A tryptophan on a helix of the target, a bacterial DUF5615 domain-containing protein, marks one side of the site this nanobody covers. Beside it lie a strand and a patch of nonpolar side chains. All structures and binding effects here come from computation, and none has been measured.

Target: MVPLSKVGPNPSDSQIWDFARKHDLVIVSKDADFSDRMIIKSPPPRVVHLRFGIRKATFHTLLARRWPQIESLLKTHKLVNVYADRLEAIG

Starting nanobody: QVQLQESGGGLVQAGGSLRLSCKASGITVSINYMTWYRQAPGKERELVALITPGGTIETVDSVKGRFTISRDNVQNTVYLEMNNLKPEDTAVYYCNAYDSSSYIFYWGQGTQVTVSS

Computed backbone of the complex, before any changes:
């Protein structure tokens, strides 16, 4: 992996977006701001929106277990919504 | 500058052992979610093991009892200790970090593990 510049401490949503766009990265967040932007924008970046209210300890395990499916969907879609029991790919 | 560098892969006979290392810079392994994935030729990437900032470990059933994830916070390094290796463990092994403060996944370039029968 080629080294990447760090976004910095406590970045704003716009700073995160611009960094991910510049480096063609995927944003993985519970924050609806990124998914809302993705509805009207073209990749990069691509967005994974975490739409489940599972406790922190379970959240990462669910994400890690599902990541191969999410990664596959991101090859052909700009946004993936992750629910506790299903995935939804958009665009 | 964020970088994950995997090392420790190679060719090993079935039943053998390897220890993979993931040296991190620009992020701190003790406060981020660190995961090992692997990808065999022609297959999708699959989860192997993870360790959370709180030290919770998850390991997939196919490698449970044979593979152990750990971290060294002083060296800022994550390990995957692989024992009793089998030909089906042959894959490129990738280190992954999820930085929950910036919402970005970081990936290493991978290290090849080849297990001969």

Numbering runs sequentially along each chain, without an antibody scheme. At the start, the binder's CDR3 lies along the strand at target V28, CDR1 and CDR2 meet target H60, and the framework rests on that tryptophan, W67. Each design is made from and compared with the best so far, called the template.

What does F105M do in CDR3?

Prediction: Binding is stronger, and this design becomes the template. Methionine keeps the phenylalanine's contacts with target V28 and W67 but gives up L63. Binder Y33 now reaches target F59, and binder T35 hydrogen-bonds to H60. A flexible nonpolar chain may let the binder settle more closely than the ring does.

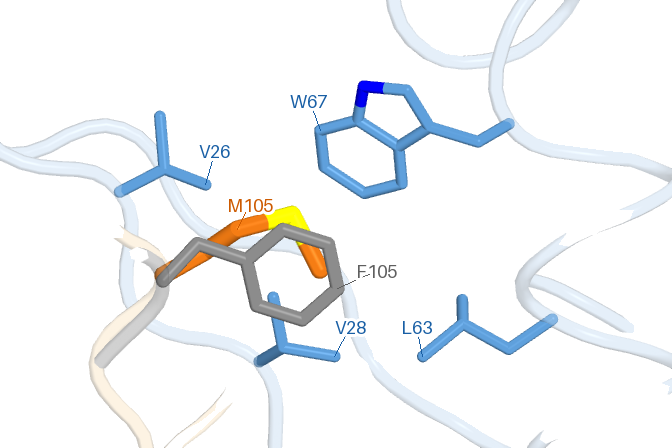
F105M near target V28, L63 and W67, with the old side chain gray, the new one orange and target residues blue. Each close-up shows one of several predicted models, with close polar atoms joined by dashes; the discussion ignores those that don't recur across predictions.

How does Y103D in CDR3 fare?

Prediction: It scores far below the template, with no reliable binding pose. The tyrosine lies against target I16, S29 and F34 while its backbone pairs with V28. A short, charged aspartate is probably a poor cover for this largely nonpolar patch.

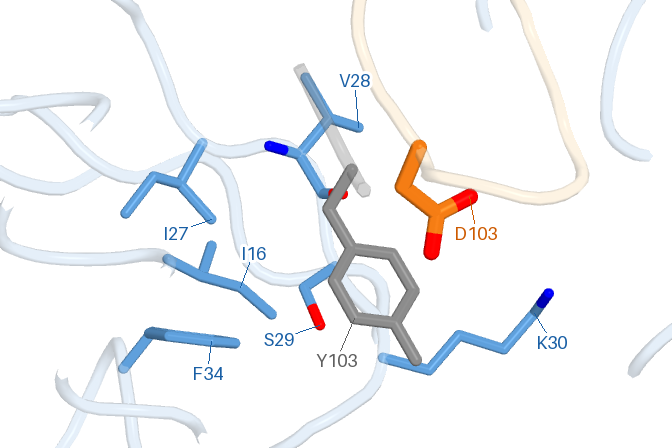
Y103D with target I16, V28, S29 and F34.

What about Y103F with Y106I, both in CDR3?

Prediction: The pair binds worse. Phenylalanine preserves the tyrosine's contacts at 103, whereas isoleucine loses the light touch of Y106 on target F19 and L25. That suggests the cost lies at 106, though neither substitution is tested alone.

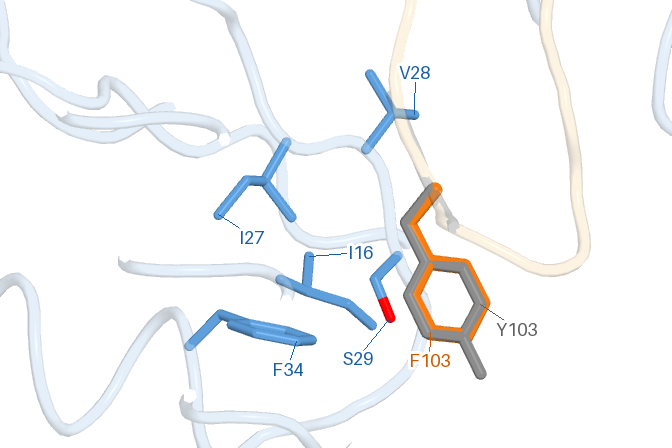
Y103F with target I16, V28, S29 and F34.

What follows from E58W in CDR2 and Y98F in CDR3?

Prediction: Binding is much weaker, and the binder cannot be placed with confidence. In the template, E58 touches target T61, and Y98 rests on V28 and F59 while hydrogen-bonding to the V28 backbone. Losing the tyrosine hydroxyl could matter, as could the bulk of tryptophan.

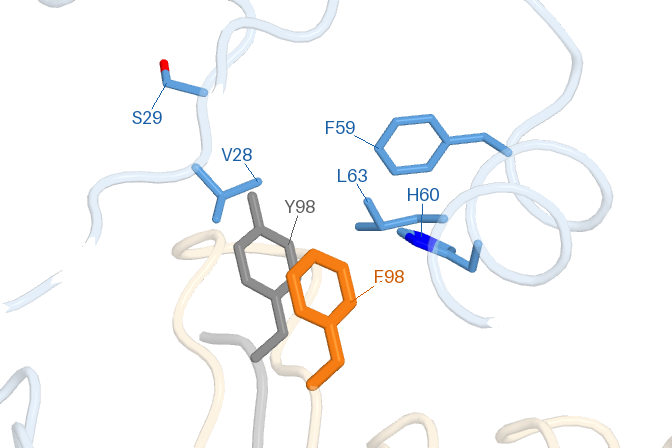
Y98F with target V28, F59 and H60.

How do M34T and T35A in CDR1 combine with Y103R?

Prediction: The design falls far below the template. Arginine keeps the backbone pairing and forms salt bridges with target D13 and D31, but leaves I16, S29 and F34. Binder M34 only grazes H60, and neither new CDR1 residue holds a contact, so the T35 hydrogen bond goes. The new charge pairs apparently cannot repay these losses.

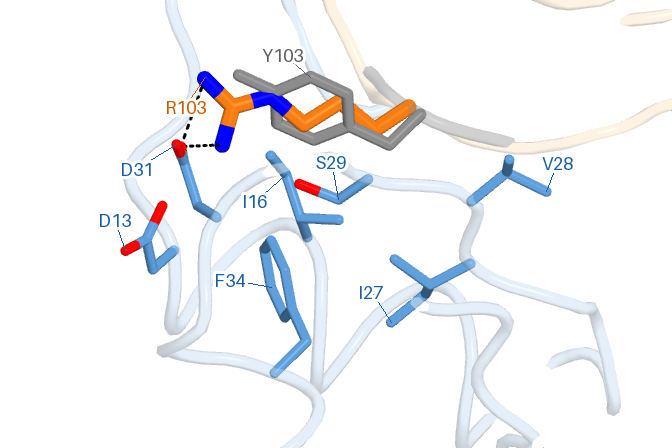
Y103R with target D13, I16, D31 and F34.

What happens with Y33N in CDR1, plus M105V and Y106M?

Prediction: It binds far worse, and its position on the target is uncertain. Asparagine replaces a ring lying on target F59 and H60, valine shortens the chain reaching V28 and W67, and methionine replaces a ring brushing F19 and L25. Reduced packing is plausible, but no single substitution can be blamed.

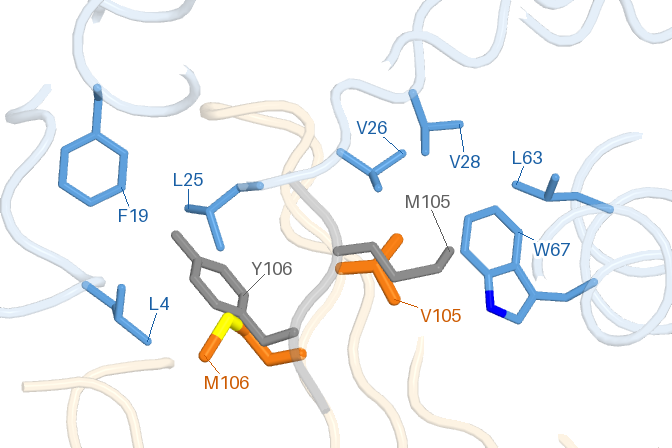
M105V and Y106M with target F19, L25, V28 and W67.

What do L50M and E58D do in CDR2?

Prediction: Binding weakens. Methionine adds target T61 to the leucine's H60 contact, and aspartate trades T61 for a salt bridge with R65. However, binder Y33 leaves F59 and T35 loses its bond to H60, which may outweigh those gains.

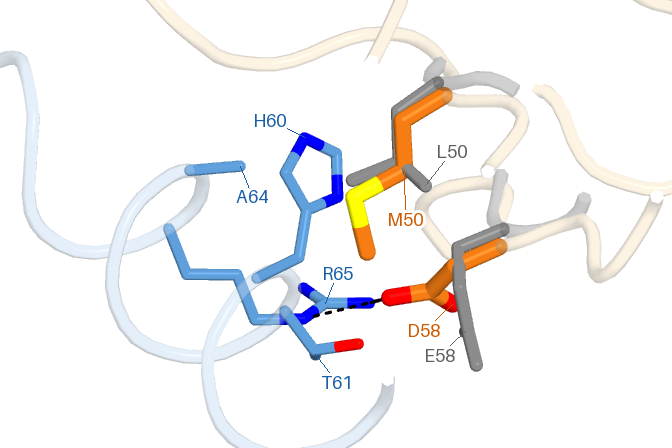
L50M and E58D with target H60, T61 and R65.

How does CDR3 respond to Y98K and Y103W?

Prediction: This design scores far below the template and yields no dependable pose. Lysine puts a charge where a ring meets target V28 and F59, while tryptophan enlarges the ring against I16 and F34. Either could disturb the fit.

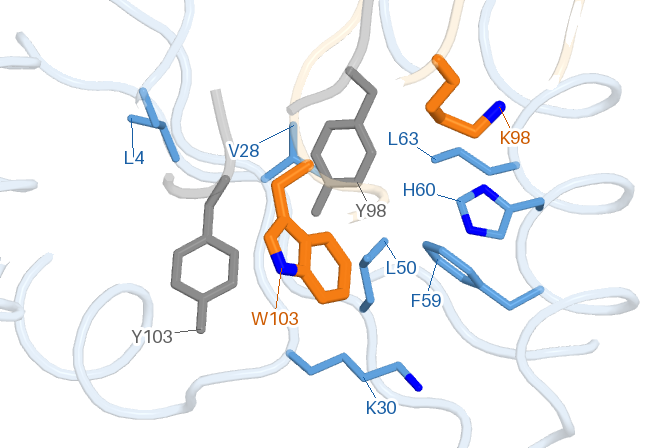
Y103W and Y98K with target V28, F59 and H60.

What comes of L50Q in CDR2 with I104A in CDR3?

Prediction: The pair binds worse. Glutamine swaps packing on target H60 for a hydrogen bond to T61. Alanine gives up the isoleucine's hold on I16, F19 and L25 and merely brushes M1. The whole binder shifts, with its Y37 moving from target W67 to P68, perhaps because CDR3 has lost a nonpolar anchor.

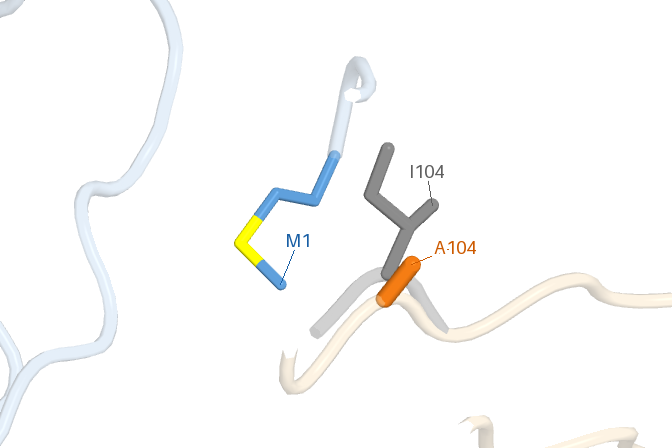
I104A near target M1, with the old binder laid onto the new pose.

What about N32L in CDR1 with I104L?

Prediction: Binding is stronger, and both substitutions enter the template. Leucine at 104 retains target I16, F19 and L25 and adds A20, so its different branching may fill the patch better. Position 32 has no lasting target contact before or after, though an indirect contribution remains possible.

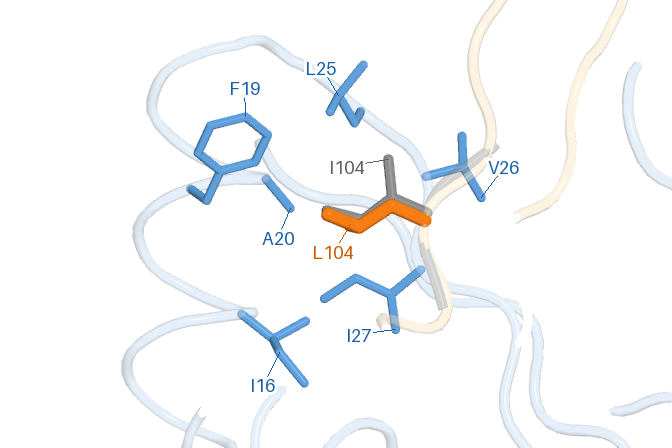
I104L with target I16, F19, A20 and L25.

How do T52S in CDR2, Y103F and M105L fare together?

Prediction: They score above the template, and all three carry forward. Serine hydrogen-bonds to target H60, which threonine only skims. F103 keeps the tyrosine's contacts, suggesting that the hydroxyl is dispensable. L105, like methionine, rests on W67 and pairs its backbone with V26. The new hydrogen bond may explain the gain, but it is not isolated.

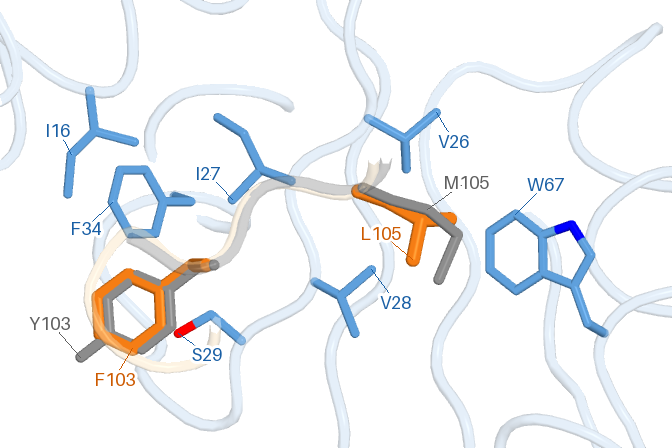
Y103F and M105L with target I16, V26, F34 and W67.

What do T28S in CDR1 and S102D in CDR3 do?

Prediction: The design scores about level with the template, which stays. Binder position 28 remains off the target. Aspartate replaces faint contacts with target V7 and I16 by a salt bridge to K6, which binder D99 also joins. Meanwhile, binder L104 exchanges A20 for I27, with no clear net benefit.

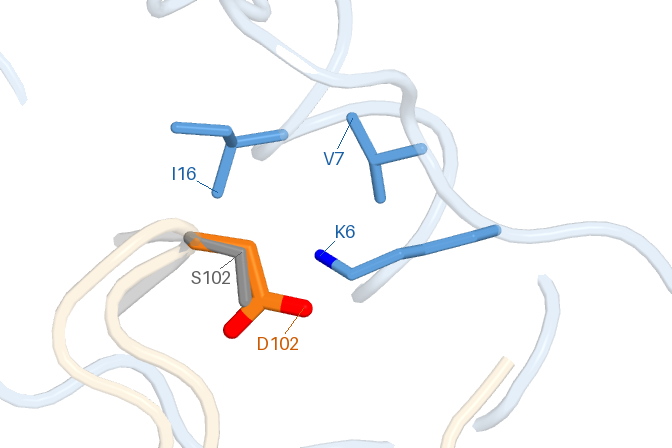
S102D with target K6, V7 and I16.

What does G26Q do in CDR1?

Prediction: Binding is essentially unchanged, so the template is kept. Glutamine reaches target P3 where glycine has no stable contact, and binder E58 gains a hydrogen bond to T61. These contacts seem to add little.

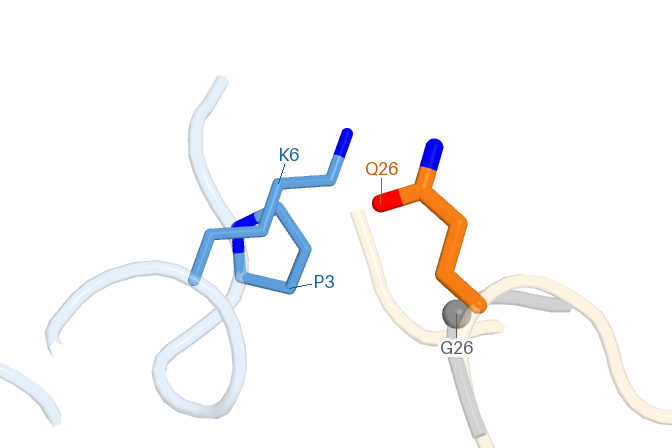
G26Q with target P3 and K6.

What happens with T35V, L50R and L104S, one in each CDR?

Prediction: Binding is far weaker, and no convincing pose emerges. Valine lacks the hydroxyl that bonds to target H60, arginine brings charge to where leucine rests on that histidine, and serine puts a small polar group at the I16, F19, A20 and L25 patch. Any of these could contribute.

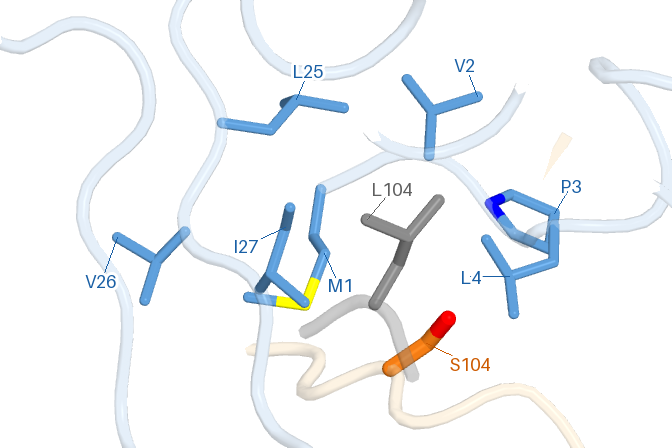
L104S with target L4, L25, V26 and I27.

How does S102D fare alone?

Prediction: It scores below the template. Aspartate again trades its light contacts for a salt bridge to target K6, but binder Y33 loses F59, and T35 and L50 both lose H60. The bridge may draw the binder out of position. The contacts do not explain why adding T28S avoids the penalty.

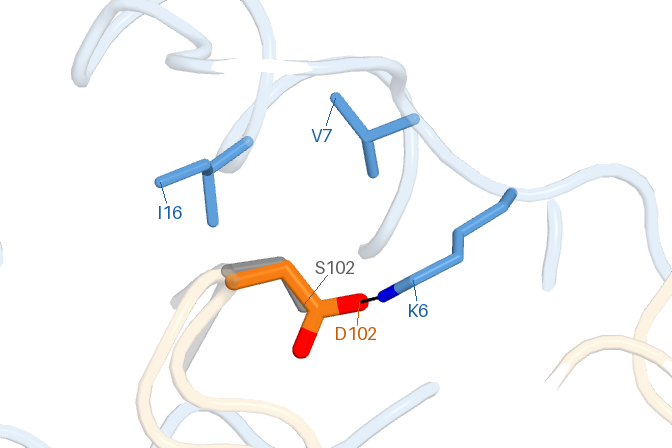
S102D with target K6, V7 and I16.

What does L104Q do by itself?

Prediction: It binds far worse, with no trustworthy placement on the target. Glutamine is close to leucine in size, but its polar amide probably suits I16, F19, A20 and L25 poorly. This agrees with the losses in designs carrying alanine or serine here.

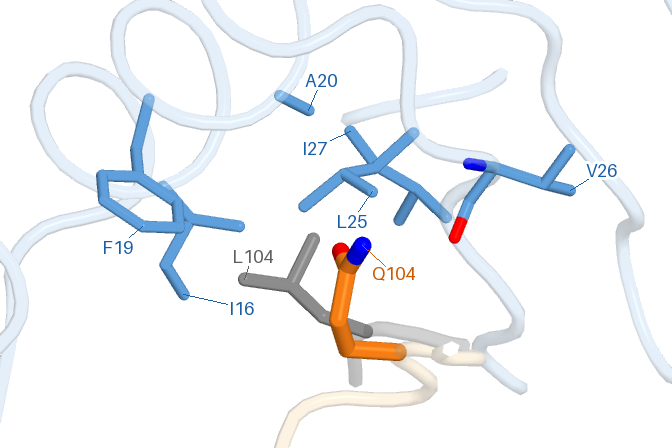
L104Q with target I16, F19, A20 and L25, the variant laid onto the earlier design's pose.

The best design carries N32L, T52S, Y103F, I104L and F105L relative to the start. Its predicted binding is far stronger, and its modelled interface is moderately confident.

Final nanobody: QVQLQESGGGLVQAGGSLRLSCKASGITVSILYMTWYRQAPGKERELVALISPGGTIETVDSVKGRFTISRDNVQNTVYLEMNNLKPEDTAVYYCNAYDSSSFLLYWGQGTQVTVSS

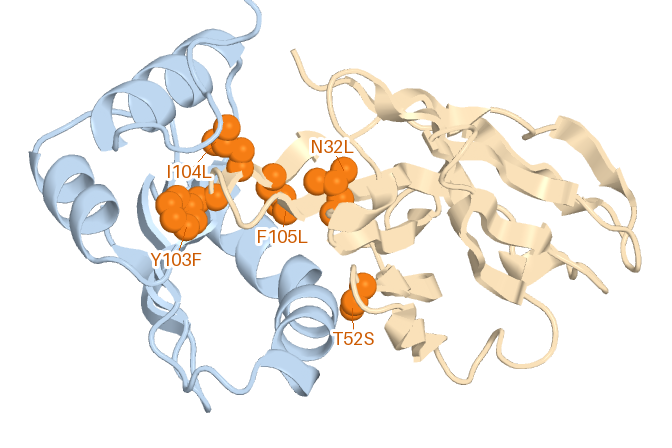
The final complex, with the target pale blue, the binder pale orange and side chains that differ from the start as orange spheres.

For this target, the predictions favor a nonpolar CDR3 whose backbone pairs with target V26 and V28. Binder 103 suits phenylalanine or tyrosine against I16 and F34, 104 suits leucine against F19 and its neighbors, and 105 suits leucine or methionine against W67. Binder Y98 and Y106 are worth keeping, although their replacements occur only in combinations.

Around target H60, the favored design offers packing from binder Y33 and L50 and small hydroxyl side chains at 35 and 52. Its framework keeps Y37 and W107 on target W67, and R45 paired with E71. The predictions argue against charge at 103, small or polar residues at 104, and new salt bridges that come at the expense of packing or the H60 contacts.